# Reading a minibinder interface, swap by swap

A glutamate in one strand of our target offered the binder something other than its charge: its backbone, which hydrogen-bonded to the backbone of a binder strand. That target was a DUF1934 domain-containing protein from Polycladospora coralii, and its partner was an 82-residue minibinder.

Target sequence: MIPVKLMIESVIESDEAVNPEVIKQEMTGHLTIQDDEWILRYLEFAGTDEEVRTSVKSNPSQVTVVRKGAISYRQVYRLDRQTTSLIHTMAGETEMVVQTLSYDRQRVGNQGEIELSFYLDNAQERLGKYRLSIKWLEGVEDESA

Starting binder: MEEEVEEVEVGGKTYRLVRRGDRVYLEVQLPDGSWRPRFIMPARPDEDLFEVLEKAYRYGIRVNPAQFRPFERIKEAFRRLR

In silico complex, binder last:
Amino acid sequence: MIPVKLMIESVIESDEAVNPEVIKQEMTGHLTIQDDEWILRYLEFAGTDEEVRTSVKSNPSQVTVVRKGAISYRQVYRLDRQTTSLIHTMAGETEMVVQTLSYDRQRVGNQGEIELSFYLDNAQERLGKYRLSIKWLEGVEDESA
Amino acid sequence: MEEEVEEVEVGGKTYRLVRRGDRVYLEVQLPDGSWRPRFIMPARPDEDLFEVLEKAYRYGIRVNPAQFRPFERIKEAFRRLR
Repeated sequence: MIPVKLMIESVIESDEAVNPEVIKQEMTGHLTIQDDEWILRYLEFAGTDEEVRTSVKSNPSQVTVVRKGAISYRQVYRLDRQTTSLIHTMAGETEMVVQTLSYDRQRVGNQGEIELSFYLDNAQERLGKYRLSIKWLEGVEDESA
Repeated sequence: MEEEVEEVEVGGKTYRLVRRGDRVYLEVQLPDGSWRPRFIMPARPDEDLFEVLEKAYRYGIRVNPAQFRPFERIKEAFRRLR
């Protein structure tokens, strides 16, 4: 289990927007590596009613994202088929369909990256084109002098 | 009387909020005239339809902004009915 600093970026291109929307998040977590499988785990909003535990599992053919807590779902990203998730929150539920367009990953030295692009559909409506970039730095250090 | 409904048009598509029991449904109308659930929200019996949607949107956008951002324009269209 390797401590990591995660930088997650989502770029959203909808048919109705002139410019893409960019959402950036940073957090700490842990990386486990077993053969060609990389598993990132992190916690958001710890100790609150919005707490979410996330795992991101990557192998050469697919990414599986599992989130549990204030939002709960399982989403698979793979090039060879569309995939579906049912997203649950205490405020409601919705179904999302993903058509993965590209998947790249690399890990060099103490840095890693997973990049996905996909279409997101809901209720048979194309919501937009998404890019998801997950980057991490291995060996997180405390910010103490 | 038995089913509370509000409708809006956004981007050439028709959406509605419908109360069914202890839930409010955000639905989109397909070209064949049928309705598909886009978002299913728990609600108290006398909760305002827009307040249910706004609460669900605010919660969703906070915990998963990327997946909930597409609901914003629809939510704003319902707000304008008020």

The glutamate was target E93, paired with I40 in the binder's fourth strand, while two binder helices covered the neighbouring surface. A script made swaps in the binder, and each mutant was compared with the running best, initially the starting design. Every structure and outcome here was computed, and none was confirmed by experiment.

## 1. Y15R and R62F

The mutant carrying Y15R and R62F scored below the start. Binder Y15 had hydrogen-bonded to target E125, and binder R62 had formed a salt bridge with target E50. Phenylalanine cannot replace that charge pairing, but the mutant could not be placed reliably, and either swap could have been responsible.

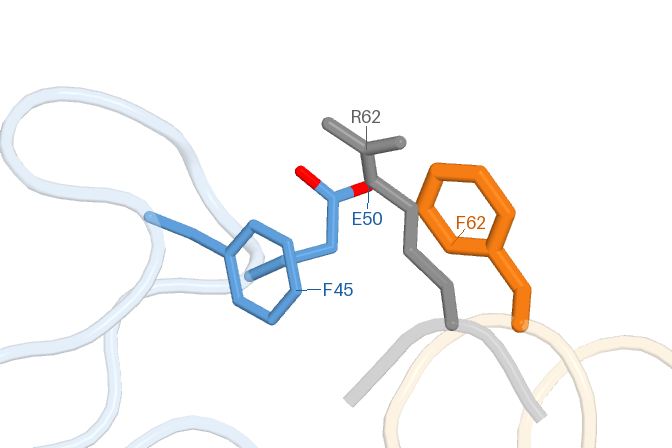
R62F beside target F45 and E50, with the old side chain in gray, the new one in orange and target residues in blue. Here and below, any dashes link polar atoms that lie close in one sampled model; the discussion ignores those that don't recur across predictions.

## 2. F39E

With F39E, predicted binding was far weaker. The binder's ring had lain across target G92, E93 and T94, right beside the backbone pairing. The new arrangement was uncertain, but a carboxylate would plausibly cover that strand poorly and might be repelled by E93.

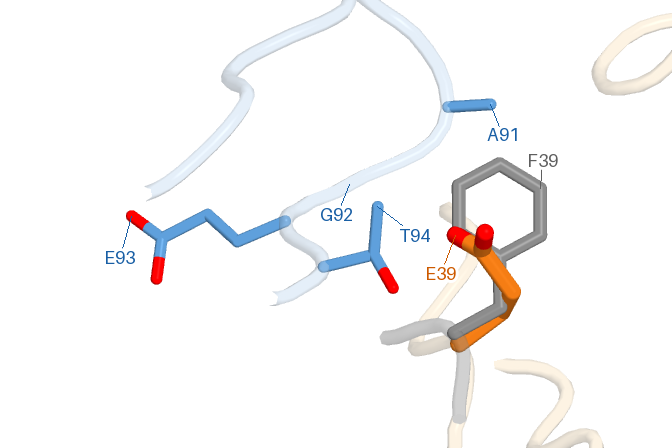
F39E with target A91, G92, E93 and T94.

## 3. Y59E

Y59E was predicted to be harmful. In the binder's first helix, the tyrosine had touched target A70, T89 and A91, whereas glutamate reached only A91. Fresh contacts elsewhere, with target A123 and Q124, apparently did not make up for losing a broad ring on this uncharged patch.

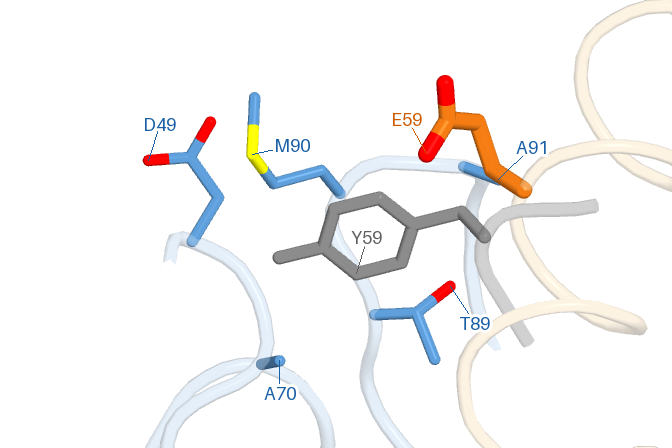
Y59E with target D49, A70, T89, M90 and A91.

## 4. R38N and R62N

Together, R38N and R62N scored far below the start. Binder R38 had hydrogen-bonded to target T94 and N122 and paired with target E125, while R62 had paired with target E50. Asparagine is short and neutral, so both salt bridges were forfeited. No trustworthy complex emerged, and the two effects could not be separated.

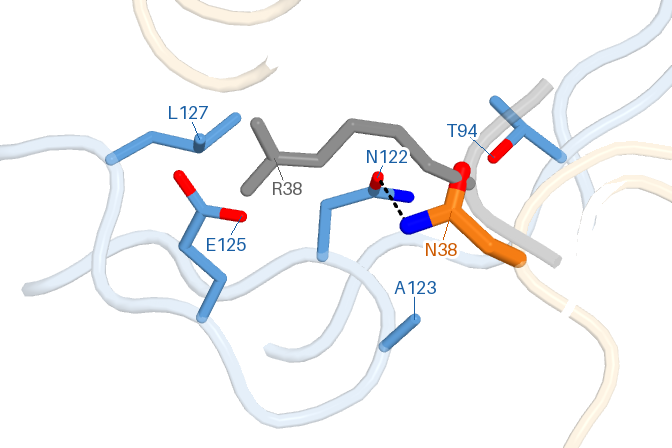
R38N with target T94, N122, A123, E125 and L127.

## 5. P42G

Predicted binding weakened with P42G. The binder's proline had rested against target A91, while glycine only grazed A91 and G92. Binder Q67 also left target I87, although R38 gained a backbone hydrogen bond to target N122. Proline probably supplied both a nonpolar surface and a stiffer backbone.

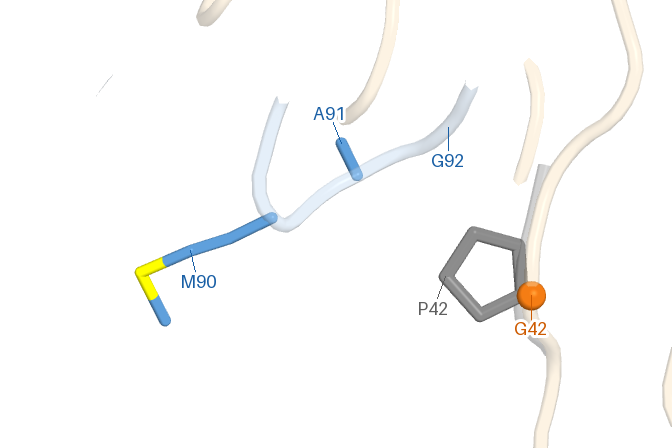
P42G with target M90, A91 and G92.

## 6. F39N

The F39N mutant scored below the start. Again the ring covering target G92 to T94 was gone, and the binder's position was unresolved. Since asparagine is neutral, charge repulsion could not be the whole story here. The likelier common thread with F39E was the loss of a large hydrophobic face.

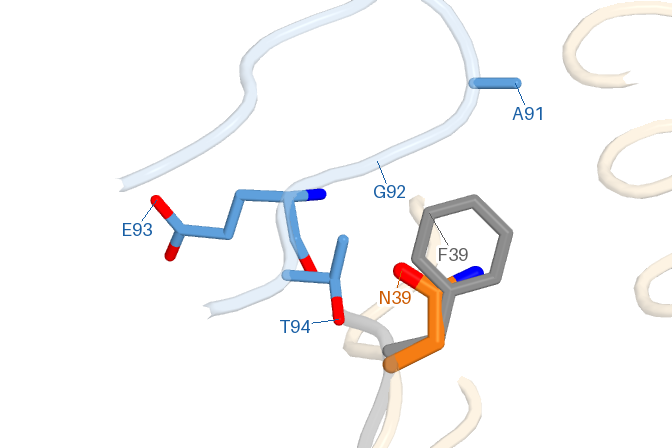
F39N with target A91, G92, E93 and T94.

## 7. K13S

K13S was predicted to be harmless, though no improvement, and was not kept. The lysine in the binder's second strand had formed a salt bridge with target E125, and serine made no lasting contact. That bridge seemed dispensable, perhaps because binder Y15 and R38 also engaged E125.

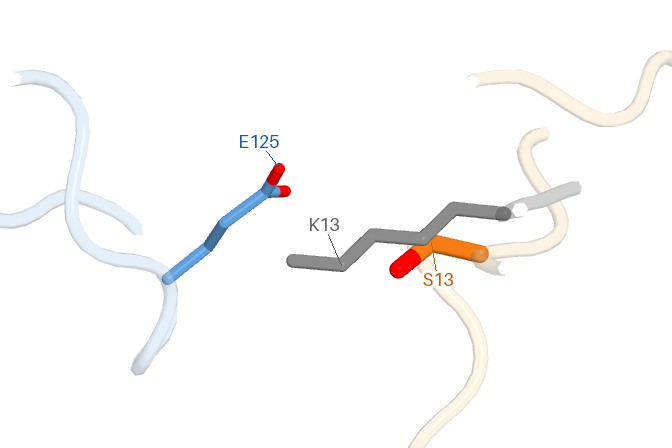
K13S with target E125.

## 8. R73Y

Predicted binding hardly moved with R73Y, so the start remained the running best. In the binder's second helix, the arginine had made a salt bridge with target E16 and a hydrogen bond to its backbone. Tyrosine simply leaned on E16, amid some reshuffling elsewhere. Charge pairing with this target loop appeared to be optional.

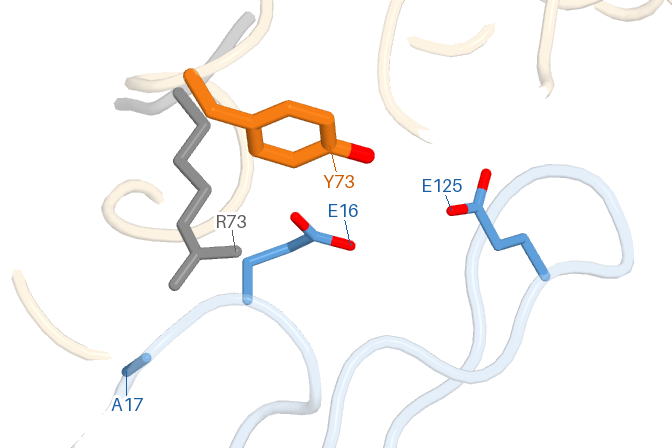
R73Y with target E16, A17 and E125.

## 9. R38M

R38M scored far above the start and became the running best. Methionine gave up the salt bridge to target E125, yet stayed against target N122, and its backbone now hydrogen-bonded to N122 as well as target T94. Binder Q67 lost touch with target I87. A long, uncharged side chain may have let the strand settle more comfortably, although the contacts only partly explained so large a gain.

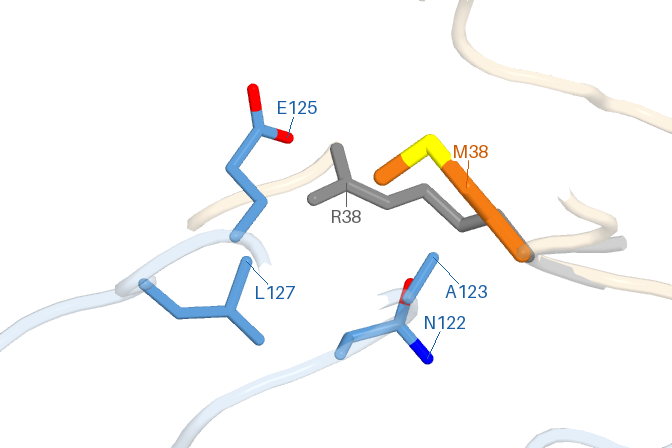
R38M with target N122, A123, E125 and L127.

## 10. R69S and P70A

The pair R69S and P70A scored level with the running best and was set aside. Serine traded the binder's salt bridge with target E21 for a hydrogen bond, and alanine touched target L127 as proline had. Smaller residues apparently sufficed because both target partners stayed engaged.

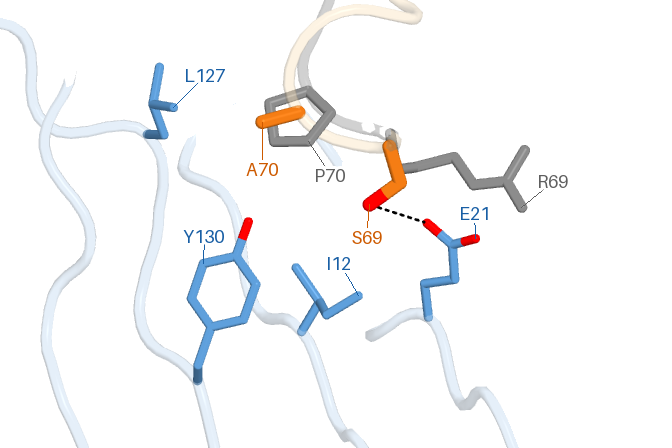
R69S and P70A with target I12, E21, L127 and Y130.

## 11. V63L and Q67I

Combining V63L with Q67I was predicted to be helpful, and both swaps joined R38M in the running best. Leucine kept valine's contact with target I71 and its backbone hydrogen bond to target R67, while reaching further to target F45, E50 and A70.

Binder Q67 had hydrogen-bonded to target Q75 and touched target L120; isoleucine instead settled against target Y73 and I87. Binder N64 also shifted, leaving target I71 for a hydrogen bond to target Y73. Fuller hydrophobic coverage was a reasonable explanation, but neither swap could be credited alone.

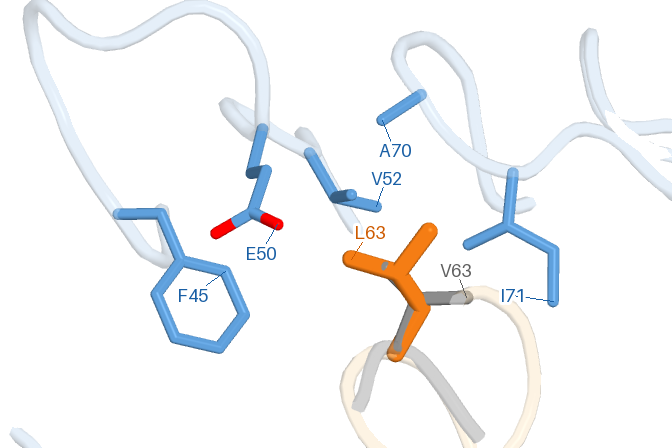
V63L with target F45, E50, V52, A70 and I71.

## 12. M41Y

M41Y gave weaker predicted binding. Tyrosine, like the methionine before it, only brushed target A91 and G92. Around it, binder F39 slid from target G92 to T94, binder F68 lost T94, and binder Y59 lost target M90. The ring may have disturbed its neighbours without adding useful contact of its own.

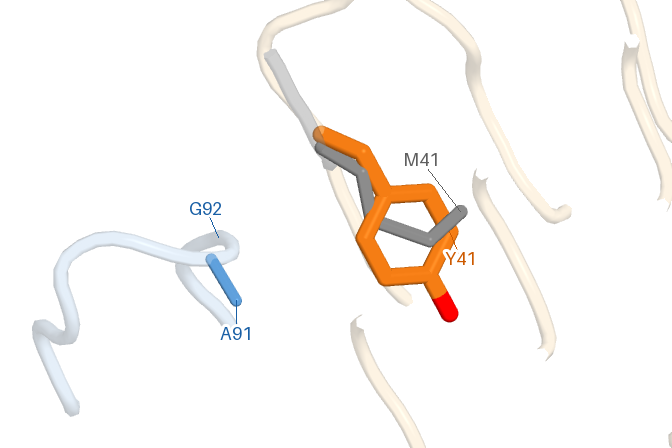
M41Y with target A91 and G92.

## 13. M41F

M41F likewise scored below the running best. Contact with target A91 and G92 stayed marginal, and once more binder F39 lost G92 and binder F68 lost target T94. The repeat suggested that the trouble was a rigid ring in place of flexible methionine, more than tyrosine's hydroxyl.

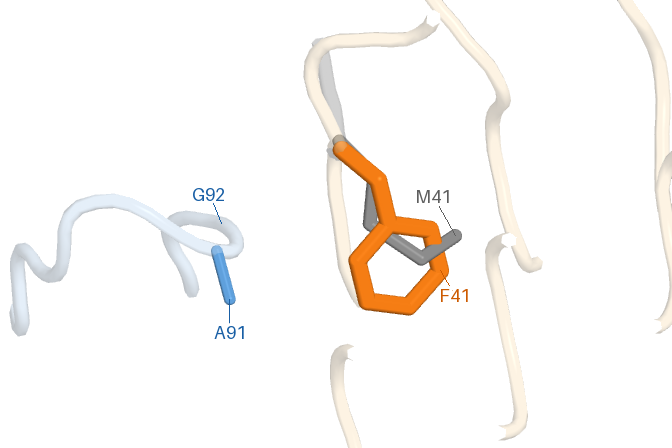
M41F with target A91 and G92.

## 14. Y59F and F68L

Predicted binding was much weaker with Y59F and F68L. At binder position 59, phenylalanine still covered target T89 and A91, exchanging M90 for A70. Binder F68 had lain against target I87 and T94, but leucine found no steady partner, and neighbouring binder I67 also lost I87. Uncovering that hydrophobic spot looked like the larger cost, though neither swap was tested separately.

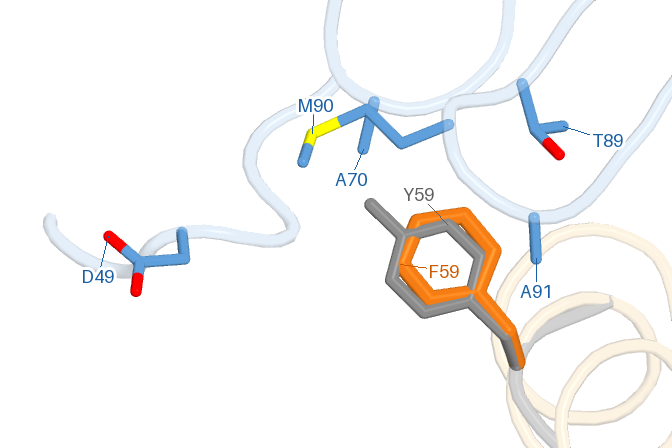
Y59F with target D49, A70, T89, M90 and A91.

## 15. V28E

V28E was predicted to be very harmful. In the binder's third strand, valine had only skimmed target A123 and E125. Glutamate made more contact, touching target A123 and Q124 and hydrogen-bonding to the Q124 backbone, but it brought a negative charge close to E125. Repulsion probably outweighed those additions.

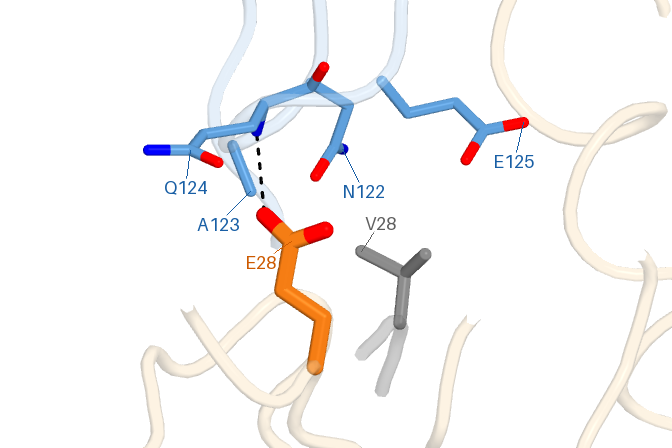
V28E with target N122, A123, Q124 and E125.

## 16. R62I

On its own, R62I scored far below the running best. The binder's arginine had lain along target F45 and E50 and formed a salt bridge with E50. Isoleucine retained only F45. This pointed to a need for reach and positive charge, consistent with the earlier double mutants that put phenylalanine or asparagine here.

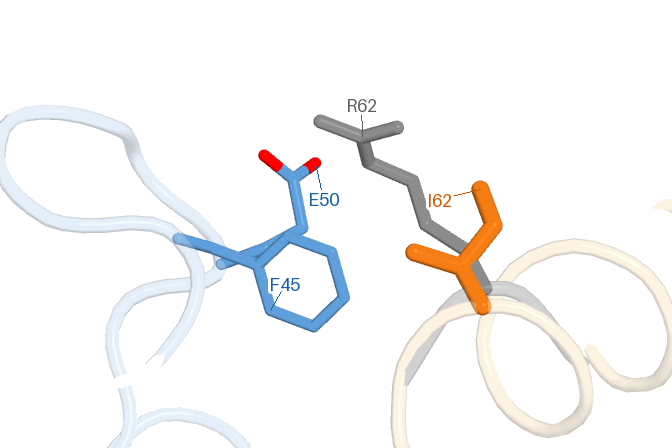
R62I with target F45 and E50.

## 17. N64D

N64D strengthened predicted binding and was carried into the running best. In the loop between the binder's helices, aspartate preserved asparagine's hydrogen bond to target Y73, added a salt bridge with target R67, and nestled against target I71 and Y73. The two side chains are nearly the same shape, so the complementary charge was the likely source of the gain.

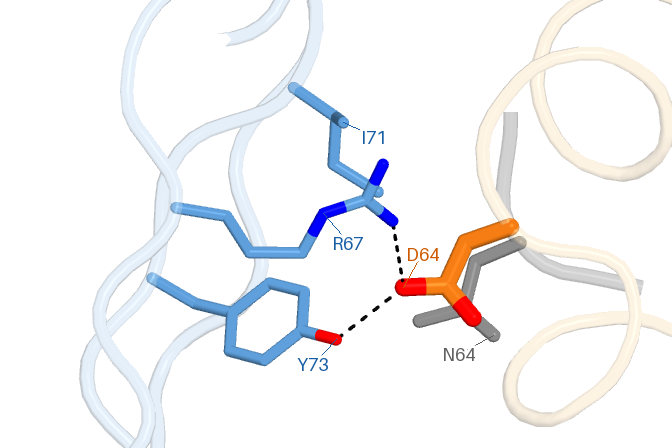
N64D with target R67, I71 and Y73.

## 18. R62K and E72D

The mutant with R62K and E72D scored about the same as the running best and was not adopted. Lysine reproduced arginine's contacts with target F45 and E50, salt bridge included, supporting the idea that either long, positive residue would serve. Binder E72 had sat near the like-charged target E21; the shorter aspartate made no persistent contact, with no evident benefit to the pair.

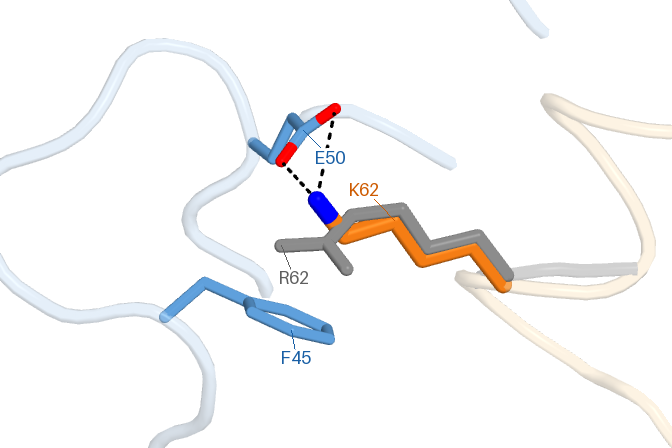
R62K with target F45 and E50.

## 19. F39K and A56V

F39K with A56V was predicted to be strongly harmful. Lysine hydrogen-bonded to target T94 but abandoned the ring's contacts with target G92 and E93, while valine touched target A91 as alanine had. Further away, binder I67 lost target Y73, and binder F68 lost target I87 and T94. The result matched the other replacements of F39, though A56V may have contributed.

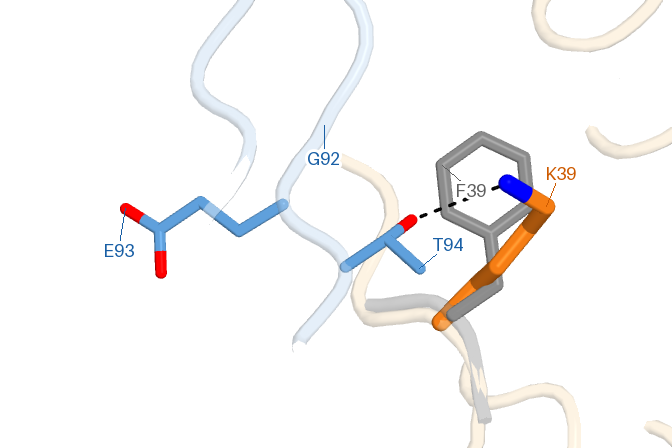
F39K with target G92, E93 and T94.

## What this target wants from a binder

The overall best design carried R38M, V63L, N64D and Q67I. It scored far above the start, and its interface was modelled with confidence.

Final binder: MEEEVEEVEVGGKTYRLVRRGDRVYLEVQLPDGSWRPMFIMPARPDEDLFEVLEKAYRYGIRLDPAIFRPFERIKEAFRRLR

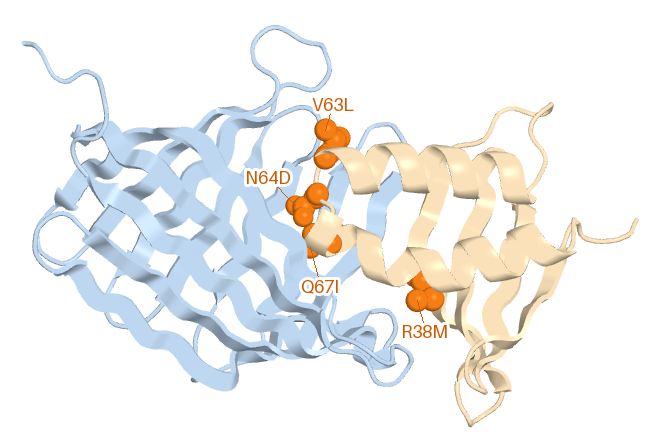
The final complex, with the target in pale blue, the binder in pale orange and side chains that differ from the start as orange spheres.

The predictions favored a binder strand held by its backbone against target E93, T94 and N122. Along that strand, they preferred methionine to arginine at 38, phenylalanine to polar or charged residues at 39, methionine to an aromatic ring at 41, and proline to glycine at 42.

In the binder's helices, they favored hydrophobic coverage: tyrosine at 59 over target T89 and A91, and, on evidence from paired swaps, leucine at 63 against target F45 and I71, isoleucine at 67 against target Y73 and I87, and phenylalanine at 68 on target I87 and T94.

Charge was favored in specific places: arginine or lysine at binder 62 for target E50, and aspartate at binder 64 for target R67. The salt bridges from binder 13, 69 and 73 appeared expendable. Above all, the predictions argued against glutamate at binder 28, 39 or 59, against removing the positive charge at 62, and against stripping away the rings that covered the target's strands.